Changing an antibody interface against a PRC-barrel protein

The target was a PRC-barrel domain containing protein from Bradyrhizobium erythrophlei, possibly one domain of it: MSASSNGDKRGMNILRELHAAEQDLVGRTVVLTDGTAGTIDDVFLDDEHGLRISIRGHEGRWPISTVKHIES

The starting binder was an antibody Fv: VH: QVQLVESGGGVVQPGRSLRLSCAASGFFFGYYRMHWVRQAPGKGLEWVAIIHIFSSFKYYADSVKGRFTISRDNSKNTLHLQMNSLRAEDTAIYYCARPLSYGGTLSSGLDLAVWGQGTTVTVSS VL: QSVLTQPPSVSEAPRQRVTISCSGSSSIFGNDGANWYQQFPGKAPKLLIYYNNKRPSGVSDRFSGSKSGTSASLAISGLQSEDEAYYYCAARDSIRTTYVFGGGTKLTVL

Computed backbone of the complex, before any changes:
Amino acid sequence: MSASSNGDKRGMNILRELHAAEQDLVGRTVVLTDGTAGTIDDVFLDDEHGLRISIRGHEGRWPISTVKHIES
Amino acid sequence: QVQLVESGGGVVQPGRSLRLSCAASGFFFGYYRMHWVRQAPGKGLEWVAIIHIFSSFKYYADSVKGRFTISRDNSKNTLHLQMNSLRAEDTAIYYCARPLSYGGTLSSGLDLAVWGQGTTVTVSS
Amino acid sequence: QSVLTQPPSVSEAPRQRVTISCSGSSSIFGNDGANWYQQFPGKAPKLLIYYNNKRPSGVSDRFSGSKSGTSASLAISGLQSEDEAYYYCAARDSIRTTYVFGGGTKLTVL
Repeated sequence: MSASSNGDKRGMNILRELHAAEQDLVGRTVVLTDGTAGTIDDVFLDDEHGLRISIRGHEGRWPISTVKHIES
Repeated sequence: QVQLVESGGGVVQPGRSLRLSCAASGFFFGYYRMHWVRQAPGKGLEWVAIIHIFSSFKYYADSVKGRFTISRDNSKNTLHLQMNSLRAEDTAIYYCARPLSYGGTLSSGLDLAVWGQGTTVTVSS
Repeated sequence: QSVLTQPPSVSEAPRQRVTISCSGSSSIFGNDGANWYQQFPGKAPKLLIYYNNKRPSGVSDRFSGSKSGTSASLAISGLQSEDEAYYYCAARDSIRTTYVFGGGTKLTVL
């Protein structure tokens, strides 16, 4: 059992999942549970909180769990 | 050893084109968003362009939008900048740069930890 | 003109502390914003501070950063002659989905 081979595969799989989220989410309009709304302009991986998003013109990077509604 | 090496600079007339290359070694190139940053003689730093991993998104400074195209070839560990319709104000040293963190990590703002030596572009009539 | 405003120069005596300011806007500093670079003449920039106050490995703890509101600050304590350089702040512009550098500050150690 090769830990380095599994580690390389896991790292690339994580980046592929981030890429898929980027393609799916960037450009979409979102409303957060706190009422913040706007267009998603980037996505991020946070070790503590998983996937996060940024919204054009707003301060902050929000966990995806705070998304209330996504529109096209 | 982590390294970035730019090439392709030169002296050209206004309106002409140049293509810059950046060769990466010593790290997993495909894991990082990559940037171009330039510096005109005697002036400060100016951010030029970013490309995300897998070439999914590209963004440009207003000063070069429509004229410059950033691209990458992850299989060859190379970053490129195609510069068309060059103007005198494009005269600068051009650096490729890599962030500290993998693309899409929380700290992956403008945290450019690895820089090349630069390649000089002179646009003069 | 840069949207991040830095003083053109600052000076201070050896072993003293100096701060370099960087003024922006909420759209500039909104995404965990401030980064700082040191540049010696003829050399590529070096990252000193990222994510407001974090230091890369190998950067002295004499360098520290902070952000408050629309302003960021780089502090250098225990000034040494080898700290003479240009210093640039940088951040993401969340409105334009772009990145910007400040105009730079020349530090002179007296």

Numbering is sequential along each chain. Antibody residues are marked heavy or light, and unmarked residues are the target's. All structures and binding outcomes here came from prediction, with nothing measured.

The site spanned a helical stretch from M12 to Q23, strands carrying D41 to L45, and a loop from R56 to R61. Initially, heavy Y31, I53 and F54 lay against the helix, and heavy R33 formed salt bridges with E22 and D42. Light R92 paired with D41, and light D32 with R61. Each variant was compared with its parent, the best design up to that point.

The first variant, heavy I53V + light G30L, was expected to enhance affinity greatly. In CDR-H2, heavy I53 had rested on L15, whereas the shorter valine met H19. In CDR-L1, light G30 had only grazed E59, but leucine packed against G57 and E59, and neighbouring light N31 gained a hydrogen bond to the G60 backbone. Adding a side chain plausibly filled space beside the target loop, though neither mutation was tested alone. Both were carried forward.

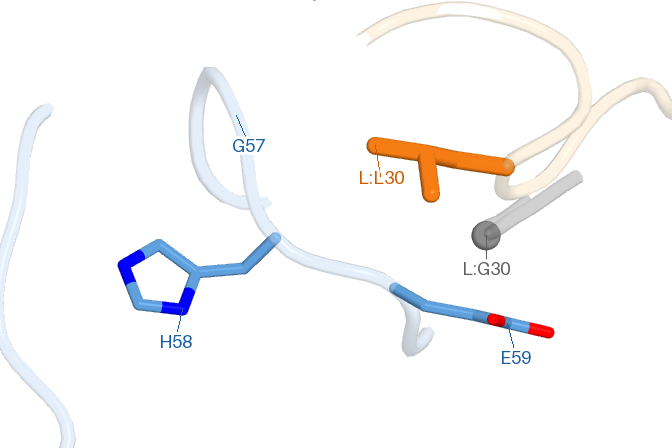
Light G30L beside target G57, H58 and E59, with the old side chain gray, the new one orange and target residues blue. Each close-up shows one of several predicted models, with close polar atoms joined by dashes; a bond that most other predictions lack is treated as absent in the text.

Heavy S108W + light I95H was expected to reduce affinity sharply. In the parent, heavy S108 in CDR-H3 lightly touched F44 and R61, and light I95 in CDR-L3 brushed R56 and G57. The variant could not be placed reliably on the target, so its contacts were unknown. Tryptophan may have been too bulky for the space beside F44.

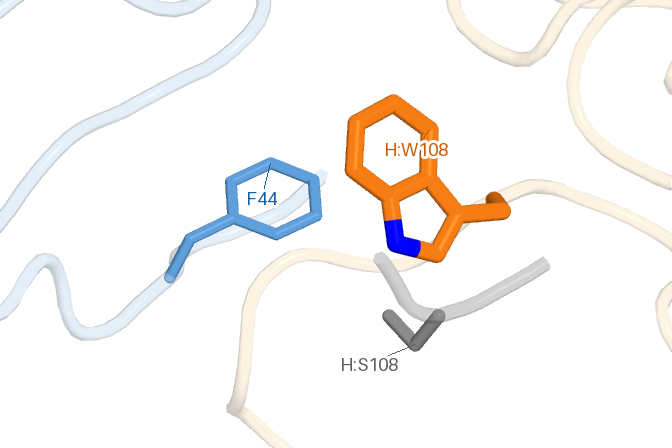
Heavy S108W near target F44, with the variant laid onto the parent's pose.

For heavy F57T + light I95D, a large reduction in affinity was expected, again without a trustworthy model of the complex. Threonine removed the ring that had covered E22 and V26, while aspartate brought negative charge toward an already acidic surface. Either could have mattered, and the parent was kept.

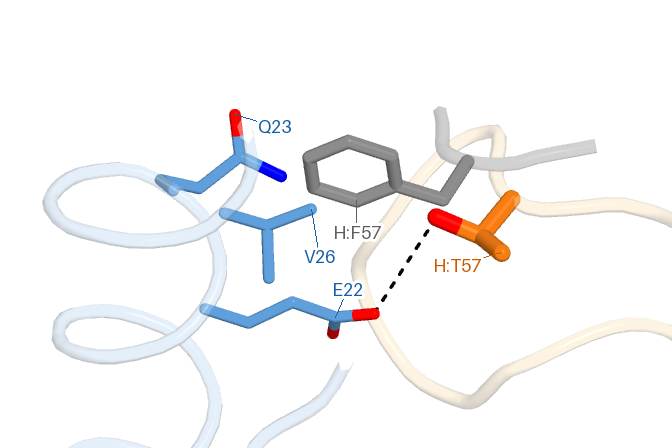
Heavy F57T with target E22, Q23 and V26.

Heavy S55V + F57I + T105Y was expected to reduce affinity substantially. Heavy position 55 had no stable contact either way. Heavy I57 kept V26 but lost E22. Heavy Y105, replacing a marginally engaged threonine in CDR-H3, packed on L45 and hydrogen-bonded to D47, while heavy F54 lost M12 and R16. The new contacts apparently did not offset the combined changes.

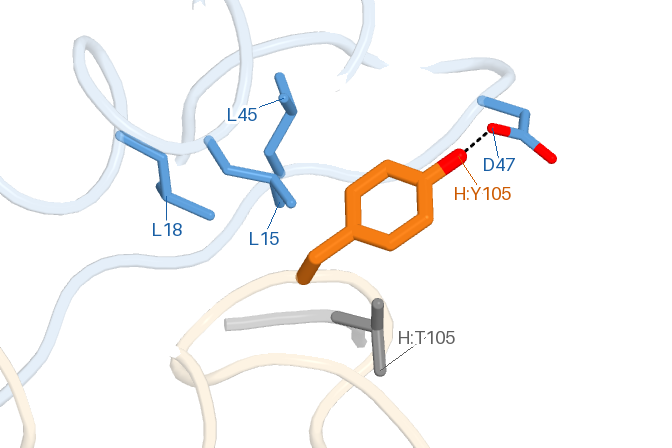
Heavy T105Y with target L15, L18, L45 and D47.

Heavy G103S + heavy S108N + light T97Q was expected to enhance affinity. Heavy S103 still only skimmed L18, much as glycine had. Heavy N108 went well beyond serine's faint contacts, hydrogen-bonding to D42 and the V43 backbone and packing against F44. Light Q97 in CDR-L3 bonded to D41 and leaned on R56, both scarcely reached by threonine. Amides can donate hydrogen bonds to carboxylates without adding charge, which probably suited this acidic strand. All three mutations entered the parent.

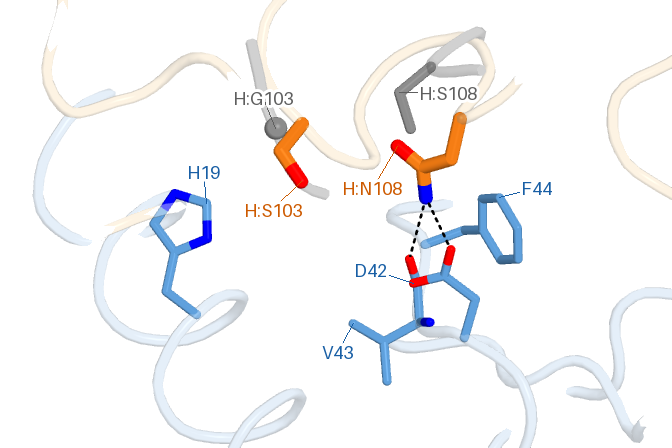
Heavy S108N and G103S with target H19, D42, V43 and F44, the old binder laid onto the new pose.

With heavy S107R + light D32Y, affinity was expected to fall. Arginine made no more of R61 than serine had, and put a positive charge near it. Light Y32 packed on F44, which aspartate had hardly reached, but heavy V53, Y102 and N108 lost their packing on H19, L15 and D42, respectively. The larger side chains may have disturbed the fit elsewhere.

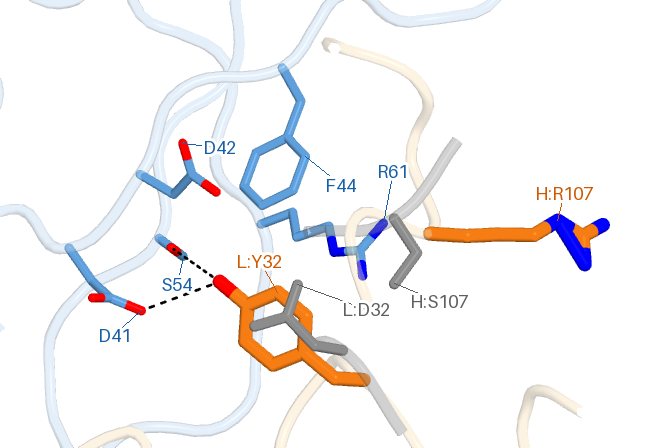
Light D32Y and heavy S107R with target D41, D42, F44, S54 and R61.

Heavy S103Y + light N31D was expected to reduce affinity markedly. The binder shifted, and heavy Y103 found no lasting contact. Light N31 had bonded to the backbones of H58 and G60 and, through its own backbone, to R61. Aspartate retained only packing on E59. Although similar in shape to asparagine, its charged side chain cannot donate hydrogen bonds and would repel E59, a likely contributor to the loss.

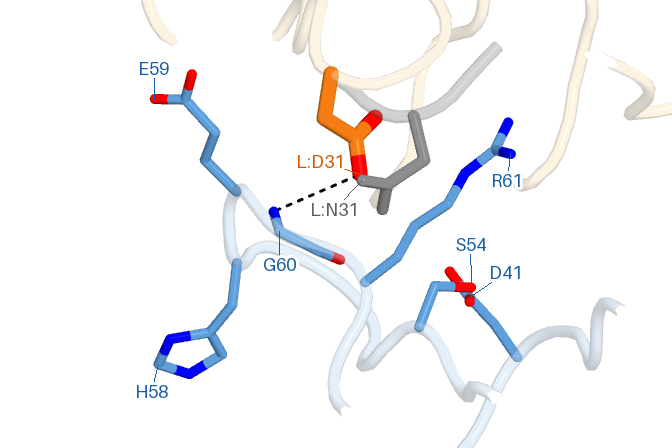
Light N31D with target D41, S54, H58, E59, G60 and R61.

Reduced affinity was expected for heavy F54Q + T105I + D111N. Heavy Q54 packed on H19, where phenylalanine by then had no consistent contact. Heavy position 105, formerly grazing L15 and L45, gained a backbone bond to R61 as heavy L106 lost one. Heavy position 111 stayed off the target. These contacts did not explain the decline.

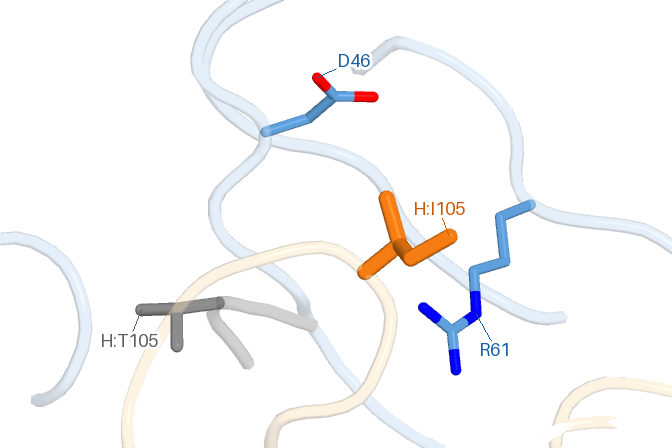
Heavy T105I with target D46 and R61, the old binder laid onto the new pose.

Heavy F57H, on its own, was expected to enhance affinity. Phenylalanine had packed on E22 and V26, while histidine packed on Q23 and V26 and hydrogen-bonded to the V26 backbone. Heavy S103 also gained bonds to H19 and E22. Histidine keeps a flat ring and adds polar nitrogens, a pairing that threonine and isoleucine lacked and that seemed to suit the end of the helix. This became the parent.

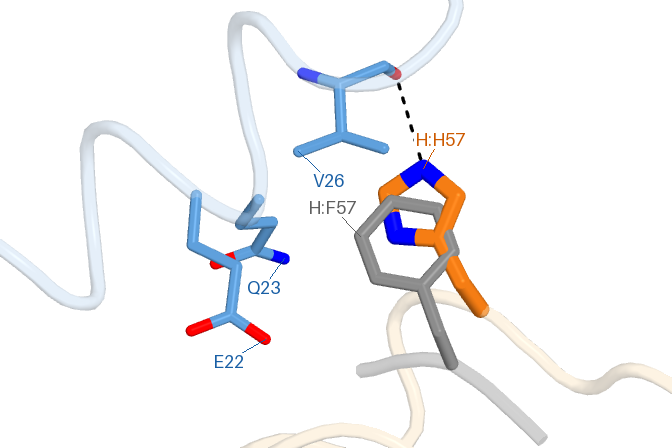
Heavy F57H with target E22, Q23 and V26.

Heavy Y31R + light S94G was expected to reduce affinity severely, and no dependable binding arrangement emerged. Heavy Y31 in CDR-H1 had covered M12 and H19, and arginine would trade that ring for a positive charge near R16. Glycine removed the hydroxyl of light S94, a residue that had bonded to D41 and the G57 backbone. Either change might have unsettled the complex.

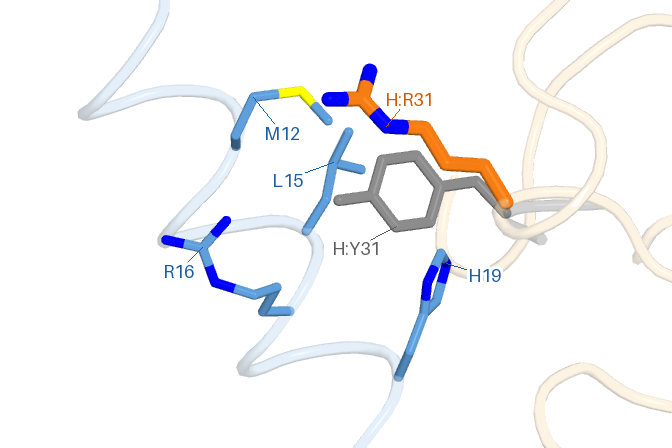
Heavy Y31R with target M12, L15, R16 and H19, the variant laid onto the parent's pose.

For heavy F54Q + L106G, the expectation was enhanced affinity. Heavy Q54 exchanged phenylalanine's packing on H19 and Q23 for a hydrogen bond to the H19 backbone. Heavy position 106 remained only loosely in contact. Elsewhere, heavy Y102 reached M1, light Q97 bonded to R56, and light D32 no longer sat close to the like charges of D41 and D42. Glycine may have let CDR-H3 settle differently. Since heavy F54Q had also appeared in a variant predicted to bind less well, its value may have depended on context. Both mutations were kept.

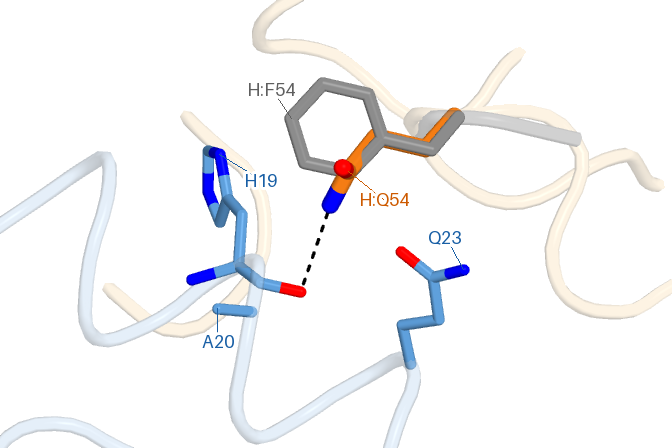
Heavy F54Q with target H19, A20 and Q23.

Heavy V53M + T105S was expected to reduce affinity considerably. Methionine packed on H19 as valine had, while serine gave up threonine's slight contact with L15 and L18. Heavy R33 lost its salt bridge to E22, heavy Q54 lost its bond to H19, and light D32 approached D42 again. The longer methionine may have displaced its neighbours from the helix.

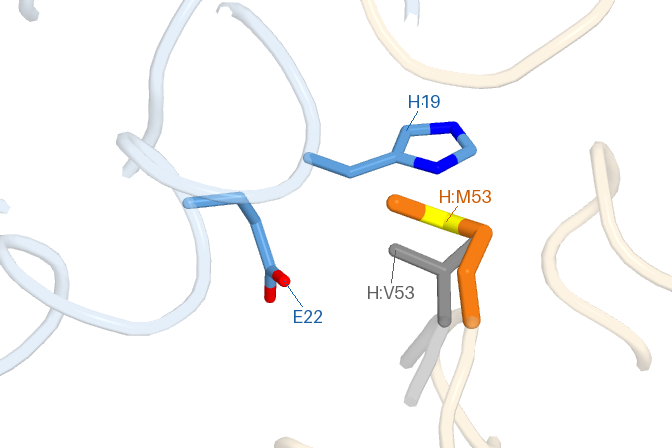
Heavy V53M with target H19 and E22.

Heavy Q54F + light L30G, which restored two starting residues, was expected to reduce affinity steeply. Heavy F54 packed on H19 without glutamine's hydrogen bond. Light G30 only brushed E59, where leucine had covered G57, H58 and E59. Light D32 regained its salt bridge with R61, but this apparently could not make up for weaker contact with both helix and loop.

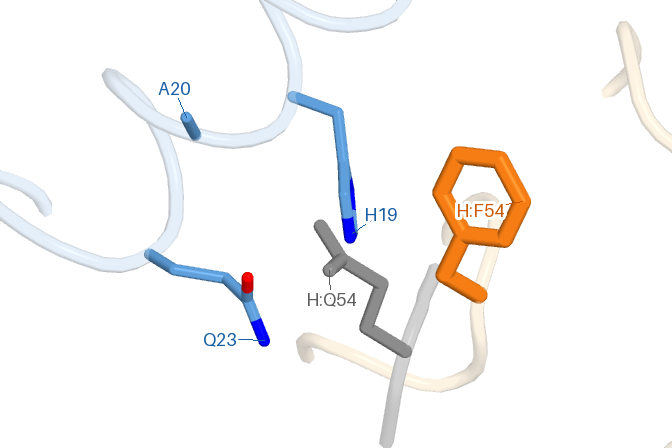
Heavy Q54F with target H19, A20 and Q23.

Heavy F28L was expected to leave affinity essentially unchanged. This CDR-H1 position went from no regular contact to a faint touch on M12. The bond from heavy Q54 to H19 and the packing of heavy Y102 on M1 both disappeared, suggesting that neither was indispensable. The parent was retained.

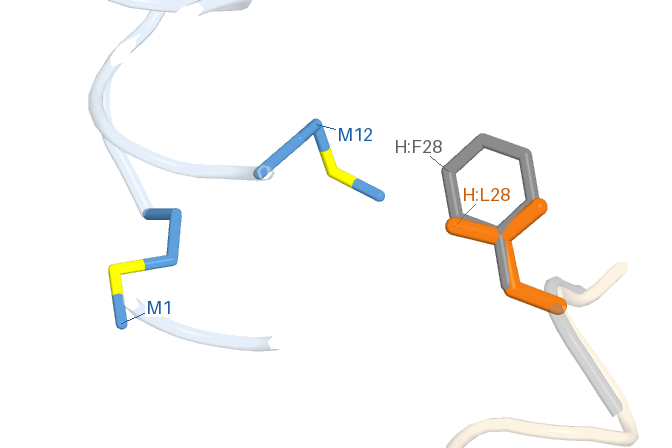
Heavy F28L with target M1 and M12.

Little change in affinity was expected from heavy F28Y + T105L. Heavy Y28 packed on M12, and heavy L105 turned threonine's glancing contacts into packing on L15, L18 and L45, while heavy Y102 lost M1. Leucine matched this hydrophobic patch chemically, yet the added contact brought no clear predicted gain, and neither mutation was adopted.

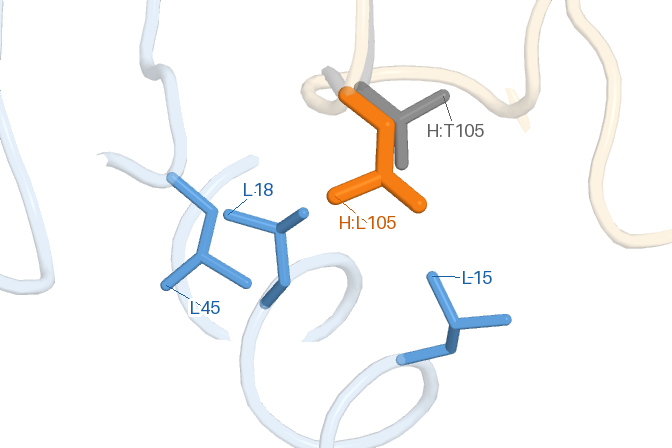
Heavy T105L with target L15, L18 and L45.

Heavy H52R + heavy Q54F + light L30I was expected to reduce affinity by a wide margin. In CDR-H2, heavy H52 had hydrogen-bonded to E22, while arginine formed salt bridges with E22 and D42 and bonded to the D41 backbone. However, heavy F54 replaced the H19 bond with packing, light I30 held only E59, and heavy H57 lost Q23 and its V26 bond. The new salt bridges may have come at the expense of the surrounding fit.

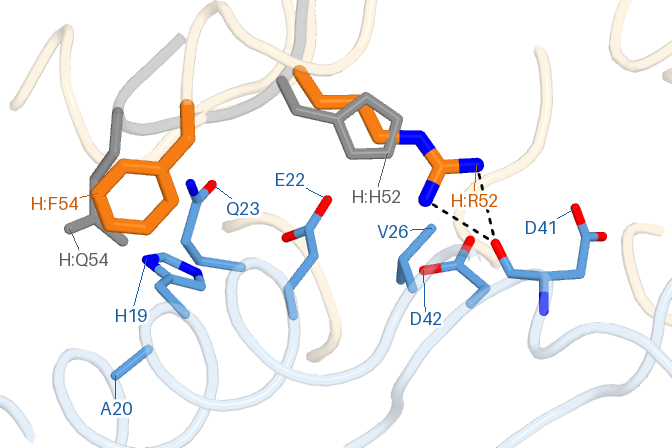
Heavy H52R and Q54F with target H19, A20, E22, Q23, V26, D41 and D42.

The best design overall carried heavy I53V + F54Q + F57H + G103S + L106G + S108N and light G30L + T97Q. Its modelled interface was confident, and it was expected to enhance affinity greatly over the start: VH: QVQLVESGGGVVQPGRSLRLSCAASGFFFGYYRMHWVRQAPGKGLEWVAIIHVQSSHKYYADSVKGRFTISRDNSKNTLHLQMNSLRAEDTAIYYCARPLSYSGTGSNGLDLAVWGQGTTVTVSS VL: QSVLTQPPSVSEAPRQRVTISCSGSSSIFLNDGANWYQQFPGKAPKLLIYYNNKRPSGVSDRFSGSKSGTSASLAISGLQSEDEAYYYCAARDSIRQTYVFGGGTKLTVL

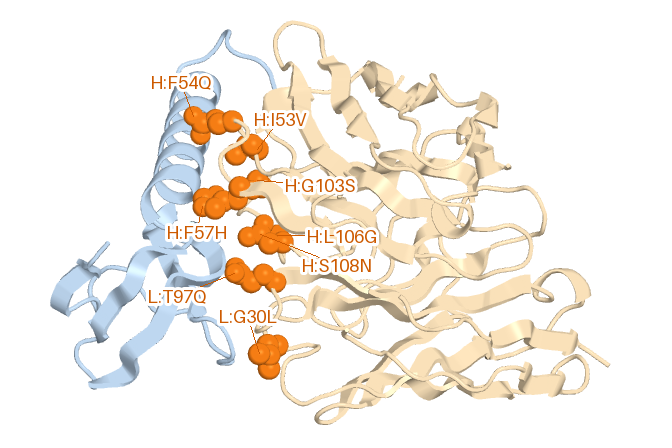
The final complex, with the target pale blue, the binder pale orange and side chains differing from the start as orange spheres.

Along the helix, the predictions favored aromatic heavy Y31 and Y102 against L15, compact heavy V53 against H19, and polar heavy Q54 and S103 nearby. Heavy H57, a ring able to hydrogen-bond, had the clearest support because it was tested alone. Most other preferences were inferred from combined mutations.

At E22, D41 and D42, the favored design kept its salt bridges from heavy R33 and light R92, surrounded by neutral hydrogen-bonding groups at heavy H52 and N108 and light S94. Along the target loop it used leucine at light 30, asparagine at light 31, isoleucine at light 95 and glutamine at light 97.

The predictions argued against variants that put bulky residues at heavy 103, 107 or 108, added acids at light 31 or 95, removed the rings at heavy 31 or 57, or lengthened heavy 52 or 53. They favored modest side chains that bonded to the target's backbone and carboxylates while preserving neighbouring contacts.